The target was cathepsin H, a lysosomal cysteine protease of the papain family. The site on it consisted mostly of loops, offering exposed backbone, several hydrophobic side chains and some charged ones.

Target sequence: MLAETIIPQLRKDWREKGIVSPIKDQGHCGSCWTFSTTGALEAAYHQAFGKQISLSEAEQQLMDCAGAFNNFGCSGGLPSQAFEYIKYKGGLDTEEAYPYTTEDGTCKFSADNVDVQVLDSVNITLGAEDELKHAAAVIRPVSAAFQVVREFRFYKLGVYTSDTCGSTSMDVNHAVLAAGYGVEDGVPFWLIKNSWGADWGDRGYFKMEMGKNMCGVATCASYPVVA

The starting design was a helical minibinder of 93 residues: GPERKRVRKKFYKLEKLFMKFRRAKRRGEPIAAKLQKQLGEFVEKLSIREIQMILRFLHEFMKKKKYDDEDEKMSYYFFTMFLAMEVQRKQRQ

Predicted complex (target, then binder):
């Protein structure tokens, strides 16, 4: 009789590994892409180096400085393009004060103070939710995007589903961090870290149905490789 | 210069087309599919440089924009994300 069976990961919650940073709040600025970026980097850095780093002042650097990489502060951007900015422009500074102001500012980045560098980034194939699951299961938390529709803003608990959201590259409008997955009452879900404060949703998190590329969750997903 | 003025005109045309598409799609109007096709054809003809210039014009426009409601605001965030995705797609061709 077998004493136990090695079960493939039926669920994953990267918070149990201690690599997911606390919930943050973007405020009234369209800066979700910066929080998705820093959340992925905080997790990747902790995973690679065994210690926590706070990138809570790096969101403003991204907002102010990533324009050459198609990211424009409160007007929006993509985590995958932010990873490219960090890779080619010399990193993120966490030692100098670069406070998050909820507003666009002037770039004040200095290469002399770099703490986090990106060696590469990996883009999930468009719509490939199985590829996204593999990355979230065995690699690290993944930056993702999906379409927020009006009723989503009132999410409180449970597995979110929608029959009104779109699932194409022409529908997504909000960047977040896929921190795990599981099954609740027979429904597979993504465990997702939002950036709307800890009082929103399930202590800043939400669960969204997995398996249908719900609201485009697998459309713009990527994760970083740090040095 | 002449290039900047020409591309700014393309930005205004694209902005109007994109917002018309978003409104039609929110309302479930049949014209949304035609507008989506027109959008795709418009963007396909743009160079990476032109899209990057349009992104800068969009950013300037949004800094001064007074939004009528949250749906309009989210449509502009989508517009920025959409254009950034198009640059990424074209860079990989």
């Amino acid at each position: 009789m077998l004493a136990e069976t090695i079960i493939p990961q039926l669920r994953k919650d990267w918070r149990e590994k201690g690599i997911v940073s606390p919930i943050k709040d973007q405020g009234h600025c369209g800066s979700c892409w910066t929080f998705s970026t820093t959340g992925a980097l905080e997790a990747a850095y902790h995973q690679a180096f065994g210690k926590q780093i706070s990138l809570s002042e790096a969101e403003q650097q991204l907002m102010d400085c990533a324009g050459a990489f198609n990211n424009f502060g409160c007007s929006g951007g993509l985590p995958s393009q932010a990873f490219e900015y960090i890779k080619y422009k010399g990193g993120l500074d966490t030692e100098e004060a670069y406070p998050y102001t909820t507003e666009d500012g002037t770039c004040k980045f200095s290469a002399d103070n770099v703490d986090v560098q990106v060696l590469d980034s990996v883009n999930i194939t468009l719509g490939a939710e199985d590829e996204l699951k593999h990355a979230a299961a065995v690699i690290r938390p993944v930056s993702a995007a999906f379409q927020v529709v009006r009723e989503f803003r009132f999410y409180k608990l449970g597995v979110y589903t929608s029959d009104t959201c779109g699932s194409t590259s022409m529908d997504v409008n909000h960047a977040v961090l896929a921190a795990g997955y599981g099954v609740e009452d027979g429904v597979p879900f993504w465990l997702i870290k939002n950036s709307w404060g800890a009082d929103w949703g399930d202590r800043g998190y939400f669960k969204m149905e997995m398996g249908k590329n719900m609201c485009g969750v697998a459309t713009c997903a990527s994760y970083p490789v740090v040095a | 210069g002449p290039e900047r003025k020409r591309v700014r005109k393309k930005f205004y045309k694209l902005e109007k087309l994109f917002m018309k598409f978003r409104r039609a799609k929110r309302r479930g109007e049949p014209i949304a599919a035609k507008l989506q096709k027109q959008l795709g054809e418009f963007v396909e003809k743009l160079s990476i440089r032109e899209i990057q210039m349009i992104l800068r014009f969009l950013h300037e426009f949004m800094k001064k924009k007074k939004y009528d409601d949250e749906d309009e605001k989210m449509s502009y965030y989508f517009f920025t994300m959409f254009l950034a995705m198009e640059v990424q797609r074209k860079q990989r061709q």

Every structure here was predicted, and every statement about binding was inferred from those predictions rather than measured.

At the start, binder helices 1 and 2 met the target loop carrying Met170 and Asp171, while helix 3 lay against target Asn70, Phe72 and Ser75. Helix 4 touched both regions and ran from target Arg150 and Arg153, past Leu78 and Val172, to Ser80, Gln81 and Asn123. Each candidate was made from the current lead, initially the starting design, and compared with it.

R22L in helix 1 with V87F in helix 4 weakened the modelled interaction. Binder Arg22 had formed a hydrogen bond to the backbone of target Met170 and a salt bridge with Asp171, and binder Val87 had rested on target Asn70. Leucine cannot make those polar bonds, and phenylalanine needs more room than valine. The candidate could not be placed reliably, so either replacement may have been responsible.

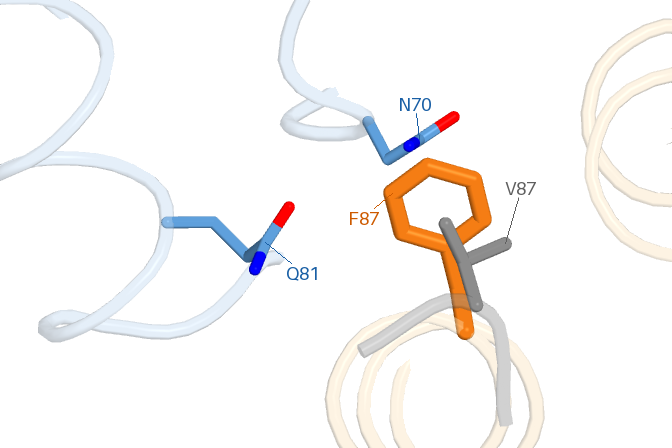
V87F beside target Asn70 and Gln81, with the old side chain in gray, the new one in orange and target residues in blue. These views use one predicted model apiece and draw its polar contacts as dashes; only those that persist from model to model count as bonds in the text.

With R22Q and L55M, the modelled interaction stayed about the same. Binder Gln22 only grazed target Met170, giving up the bonds made by arginine, while Met55 in helix 3 covered target Asn70 and Phe72 as leucine had. This suggested that the Arg22 salt bridge was dispensable, although the methionine could have offset its loss.

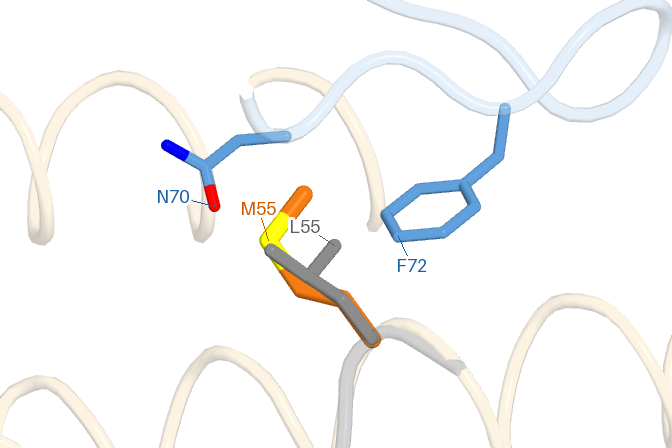
L55M next to target Asn70 and Phe72.

Q52L and M62Q, both in helix 3, made the modelled interaction much weaker. Binder Gln52 had hydrogen-bonded to target Asn70, and binder Met62 had lain against target Ser75. No dependable pose emerged. The pair removed an amide where one was in use and added one where a nonpolar side chain had served, and either change may have been costly.

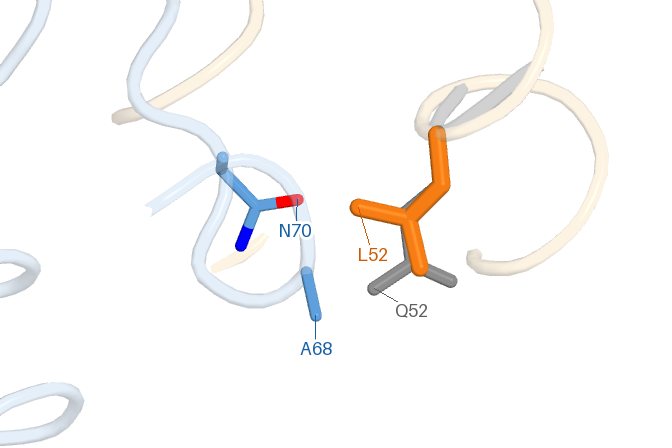
Q52L near target Ala68 and Asn70, with the variant laid onto the earlier design's pose.

The modelled interaction got weaker with Q52W and R92L. Tryptophan put a bulky ring in place of the amide that bonded to target Asn70, and leucine shortened the helix 4 side chain that had reached target Asn123. Where the new side chains sat was uncertain, so their effects could not be separated.

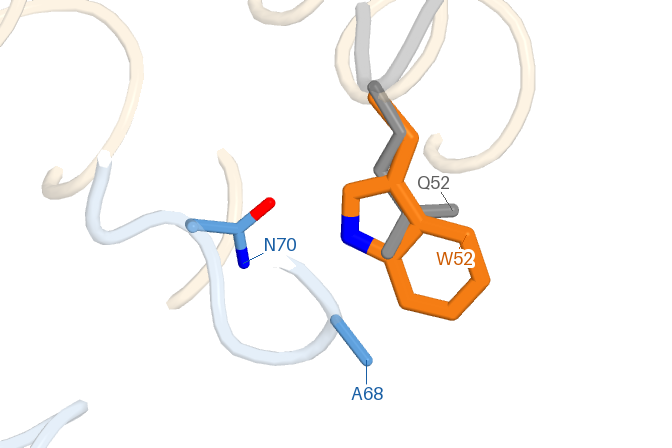
Q52W alongside target Ala68 and Asn70.

A candidate carrying Q88G and Q91W, late in helix 4, had a far weaker modelled interaction. Binder Gln88 had hydrogen-bonded to target Ser80 and Gln81, whereas binder Gln91 had hardly reached the target. The new arrangement was unresolved. Glycine has no side chain to make those bonds and tends to loosen helices, a plausible cause, though the large tryptophan may also have interfered.

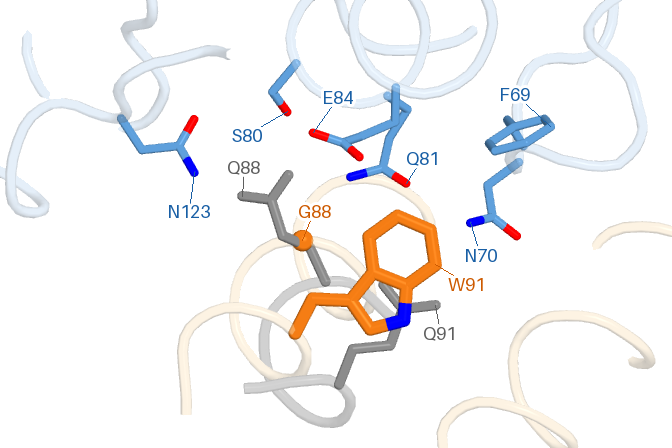
Q88G and Q91W among target residues including Asn70, Ser80, Gln81 and Asn123.

Pairing M62T with M85D gave a weaker modelled interaction. Binder Met62 had touched target Ser75, and Met85 in helix 4 had nestled among target Leu78, Ser169, Val172 and Cys220. A charged aspartate would be expected to suit that largely nonpolar patch poorly, and threonine is less comfortable in a helix than methionine. There was no trustworthy pose to check either idea against.

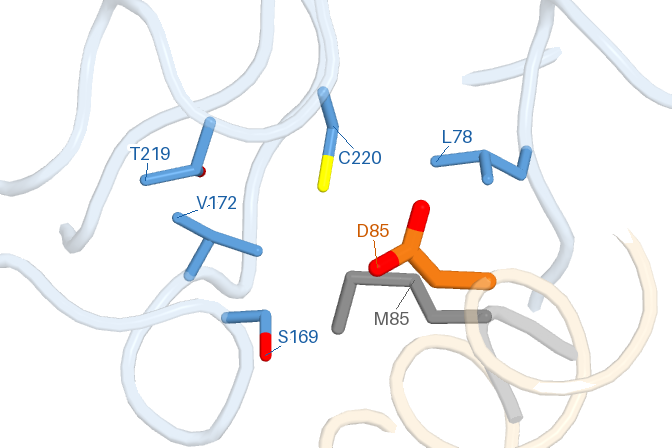
M85D with target Leu78, Ser169, Val172, Thr219 and Cys220.

Q52N together with M62N weakened the modelled interaction greatly. Asparagine kept an amide at binder position 52 but held it one carbon closer to the helix, perhaps too far from target Asn70. At position 62 it was shorter and more polar than the methionine that had met target Ser75. Asparagine also favors helices poorly, but the binder's placement was too doubtful to settle the cause.

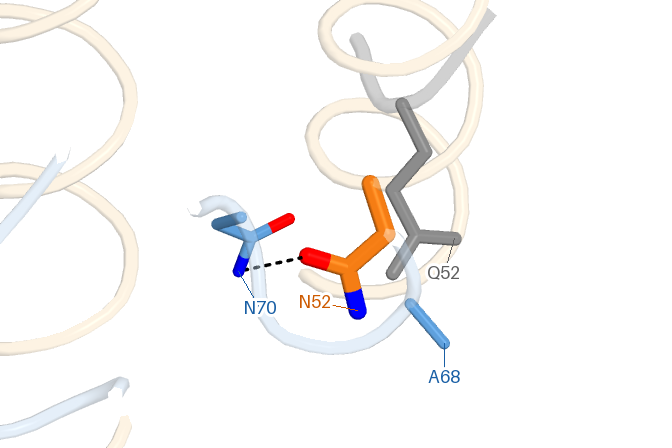
Q52N close to target Ala68 and Asn70.

A84L and V87H in helix 4 left the modelled interaction essentially unchanged. Binder Ala84 had touched only target Leu78, while leucine also reached Asn70 and Gly77. Binder His87 hydrogen-bonded to target Asn70, where valine had simply packed, but binder Gln52 lost its own bond to that residue. Gains and losses may have cancelled, and the starting design remained the current lead.

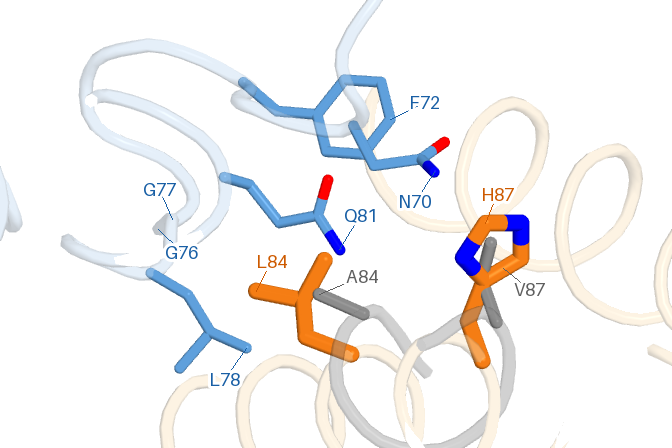
A84L and V87H facing target residues including Asn70, Phe72, Gly77 and Leu78.

After M81E and R92L, the modelled interaction was much weaker. Binder Met81, midway along helix 4, had pressed against target Val172 and Asn173, and binder Arg92 against target Asn123. The candidate had no reliable pose. Burying a glutamate in the middle of the interface was a likely penalty, since a carboxylate gives up water reluctantly, but R92L may have contributed.

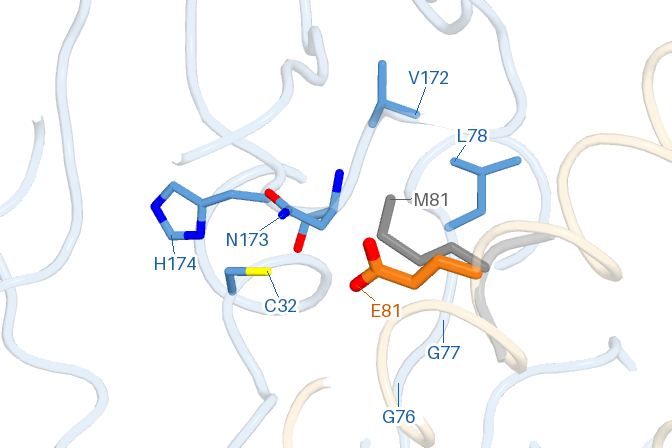
M81E amid target residues including Leu78, Val172, Asn173 and His174.

F82Y and A84I in helix 4 made the modelled interaction much stronger. Binder Tyr82 kept the phenylalanine's contact with target Met170 and added Ser169. Binder Ile84 extended beyond target Leu78 to Asn70, Phe72 and Gly77, apparently filling space that alanine had left open, and the earlier leucine had not reached Phe72. Elsewhere, binder Phe18 and Phe21 closed onto target Met170, while binder Glu70 lost its salt bridge to target Arg153. Fuller packing probably explained the gain, though neither replacement was tested alone. Both were carried forward in the current lead.

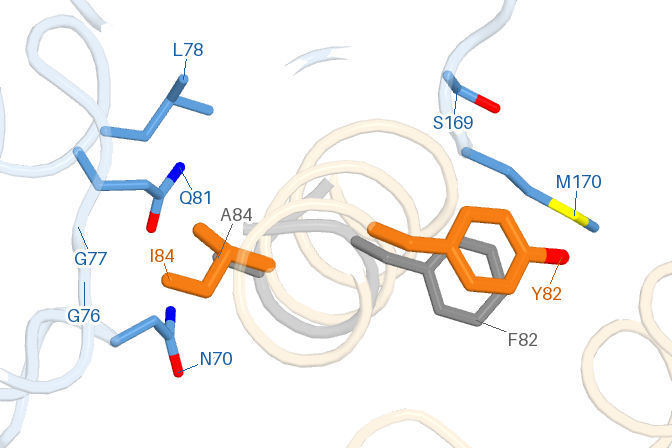
F82Y and A84I with target residues including Asn70, Gly77, Leu78, Ser169 and Met170.

D71P and Y82R made the modelled interaction much weaker. Binder Asp71 had formed a salt bridge with target Arg150, whereas proline found no lasting partner. Binder Arg82 left target Met170, bonding to the backbone of Ile124 and Thr219 and lying against Leu126, Ser169 and Cys220. The binder shifted, and helix 3 lost hydrogen bonds to target Asn70 and Ser75. The new contacts seemed to come at the expense of the wider fit.

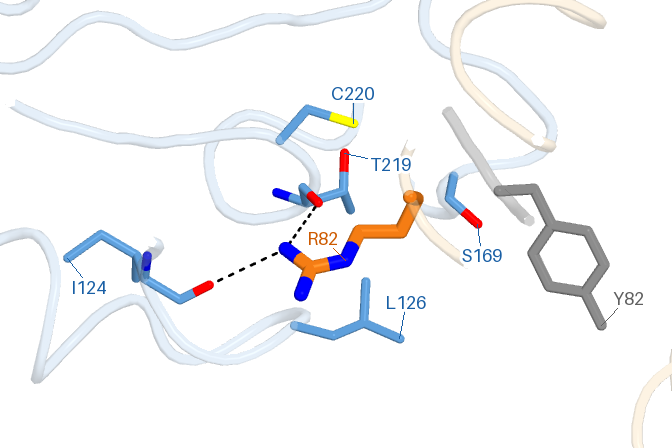
Y82R near target Ile124, Leu126, Ser169, Thr219 and Cys220, with the old binder laid onto the new pose.

Combining T80D with M85L sharply weakened the modelled interaction. Binder Thr80 had fitted against target Ser75 and Gly76 and hydrogen-bonded to the Ser75 backbone, and binder Met85 had reached target Ser169, Val172 and Cys220. Aspartate cannot donate a hydrogen bond as threonine can, and leucine is shorter and less pliable than methionine. Either could have mattered, as the model settled on no clear pose.

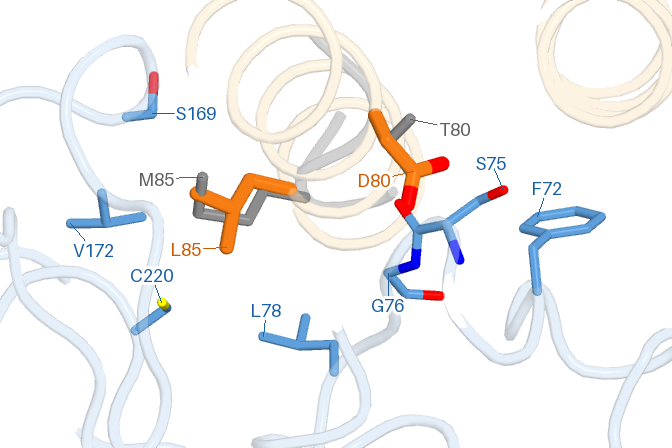
T80D and M85L by target residues including Ser75, Gly76, Val172 and Cys220, with the variant laid onto the earlier design's pose.

The candidate with Y77V and Q88W showed a far weaker modelled interaction. Binder Tyr77 in helix 4 had covered target Gly30 and Ser75 and bonded to the backbone of Cys74, but valine only brushed Ser75 and Asn173. Binder Trp88 leaned on target Gln81 and Asn123 without the glutamine's hydrogen bonds. Binder Arg22 also lost its bonds to target Met170 and Asp171, so a broad loss of polar contacts may have been the cause.

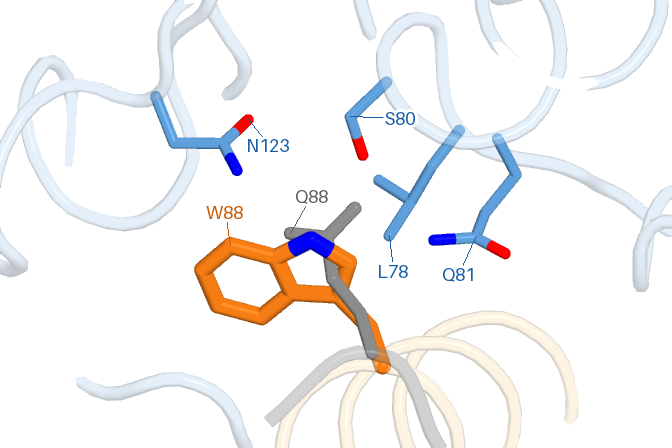
Q88W beside target Leu78, Ser80, Gln81 and Asn123.

With L39V and Q88E, the modelled interaction got stronger. Binder Val39 in helix 2 touched target Met170 as leucine had. Binder Glu88 kept the hydrogen bonds to target Ser80 and Gln81 and added one to Asn123. A carboxylate of nearly the same shape as glutamine's amide plausibly suited this cluster of donors, although the valine's share was unknown. This candidate became the current lead.

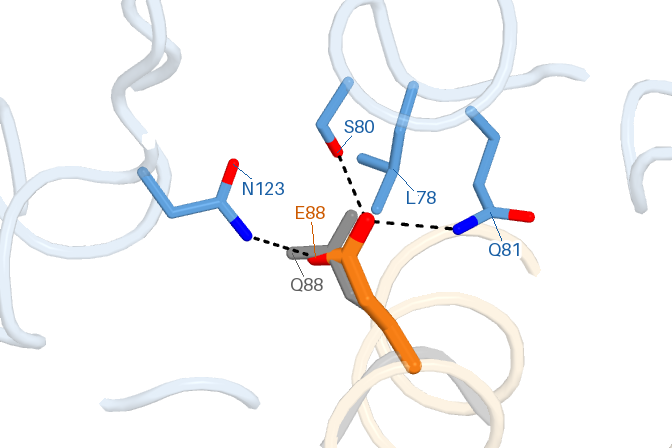
Q88E beside target Leu78, Ser80, Gln81 and Asn123.

F78N, on its own in helix 4, strengthened the modelled interaction. Binder Phe78 had lain across target Gln147, Asp171, Val172 and Asn173. Asparagine instead hydrogen-bonded to the backbone of target Met170, Asp171 and Val172, and both bonded to and packed against Asn173. Binder Met74 also gained contact with target Val148 and Asn173. The small amide, able to donate and accept hydrogen bonds, probably satisfied loop backbone that the ring had merely covered. The replacement joined the current lead.

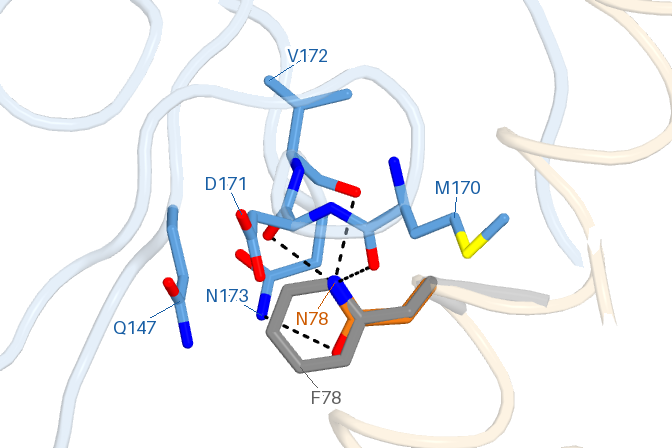
F78N with target Gln147, Met170, Asp171, Val172 and Asn173.

L55V made little difference to the modelled interaction. The smaller helix 3 side chain still met target Phe72, and neighboring binder Arg56 came into contact with the same ring. Together with the earlier methionine, this suggested a position tolerant of different hydrophobic side chains. The current lead kept leucine.

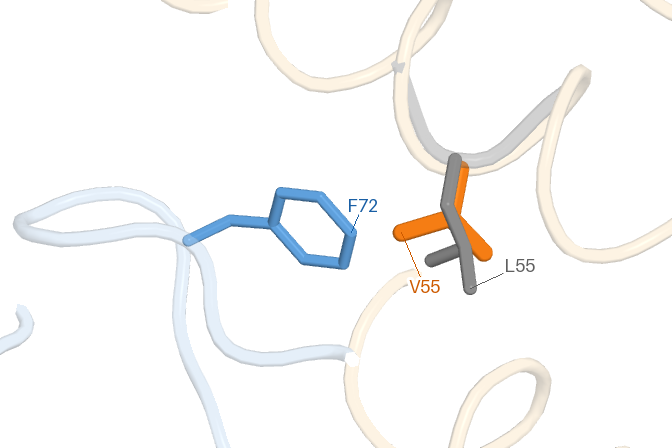
L55V next to target Phe72.

Introducing H59W and T80Y weakened the modelled interaction. Binder His59 in helix 3 had hydrogen-bonded to target Ser75 and the backbone of Phe72, while tryptophan stayed against Phe72 but bonded to Asp104 instead. Binder Tyr80 touched target Phe72, Ser75 and Gly76 without the threonine's backbone bond, and binder Ile84 lost contact with Phe72. The larger rings appeared to be a poor trade for close hydrogen bonding to this loop.

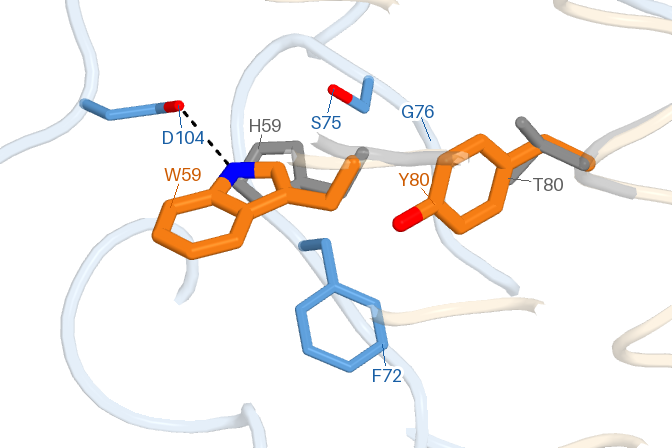
H59W and T80Y around target Phe72, Ser75, Gly76 and Asp104.

The modelled interaction held roughly steady with M62F and R92Q. Binder Phe62 sat on target Ser75 as methionine had, and binder Gln92, like the arginine in the current lead, scarcely reached target Asn123. Binder Glu88 lost its hydrogen bond to Asn123 at no evident cost, a caution against crediting that bond alone for the earlier gain. Neither replacement was kept.

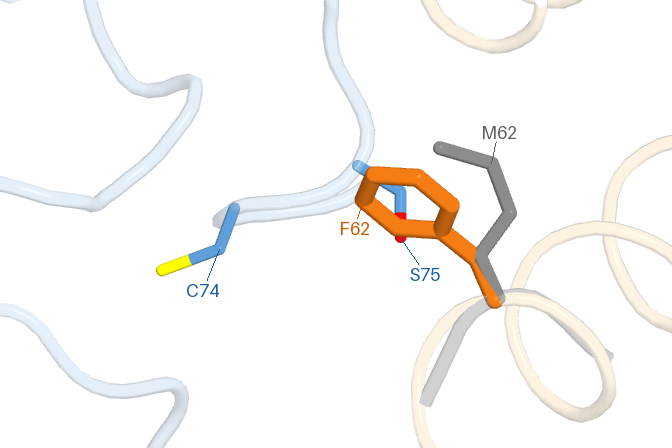
M62F near target Cys74 and Ser75.

The best design overall carried L39V, F78N, F82Y, A84I and Q88E. Its interface was predicted with confidence, and its modelled interaction was much stronger than that of the starting design.

Its sequence was: GPERKRVRKKFYKLEKLFMKFRRAKRRGEPIAAKLQKQVGEFVEKLSIREIQMILRFLHEFMKKKKYDDEDEKMSYYNFTMYLIMEVERKQRQ

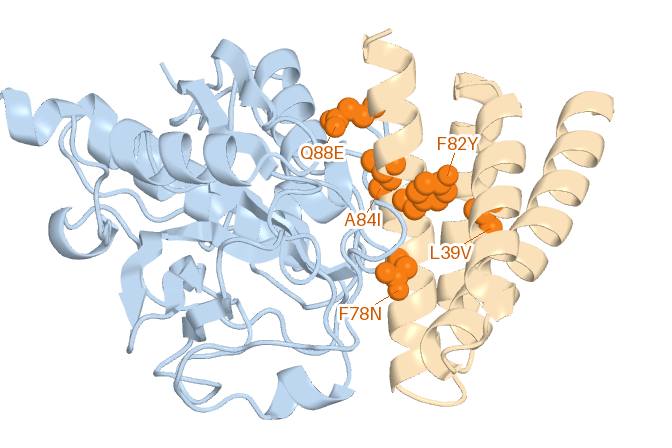
The whole final complex, with the target in pale blue, the binder in pale orange and side chains that differ from the start as orange spheres.

Taken together, the predictions favored a binder whose helix 4 mixed hydrophobic packing with well-placed hydrogen bonds. The packing came from binder Met81, Ile84 and Met85 over target Phe72, Leu78, Val172 and Cys220, and from binder Tyr82, which joined Phe18, Phe21, Gln36 and Val39 around target Met170. Among the polar choices, the clearest was a small amide at binder position 78, facing the target backbone from Met170 to Val172. The favored design also had Tyr77 and Thr80 bonding to the backbone of target Gly30 and Ser75, glutamate at 88 facing target Ser80 and Gln81, and acidic residues at 70 and 71 opposite target Arg153 and Arg150. On helix 3, the predictions favored keeping Gln52 and His59 for hydrogen bonding, and tolerated different nonpolar side chains at 55 and 62.

The choices to avoid were less certain, because they were all tried in pairs. The predictions disfavored candidates with acidic side chains at binder positions 80, 81 or 85, polar ones at 62, or substitutes for Gln52. They also went against glycine or tryptophan at 88, valine at 77, proline at 71 with arginine at 82, and large rings at 59 and 80, where smaller side chains had hydrogen-bonded to the target's loop.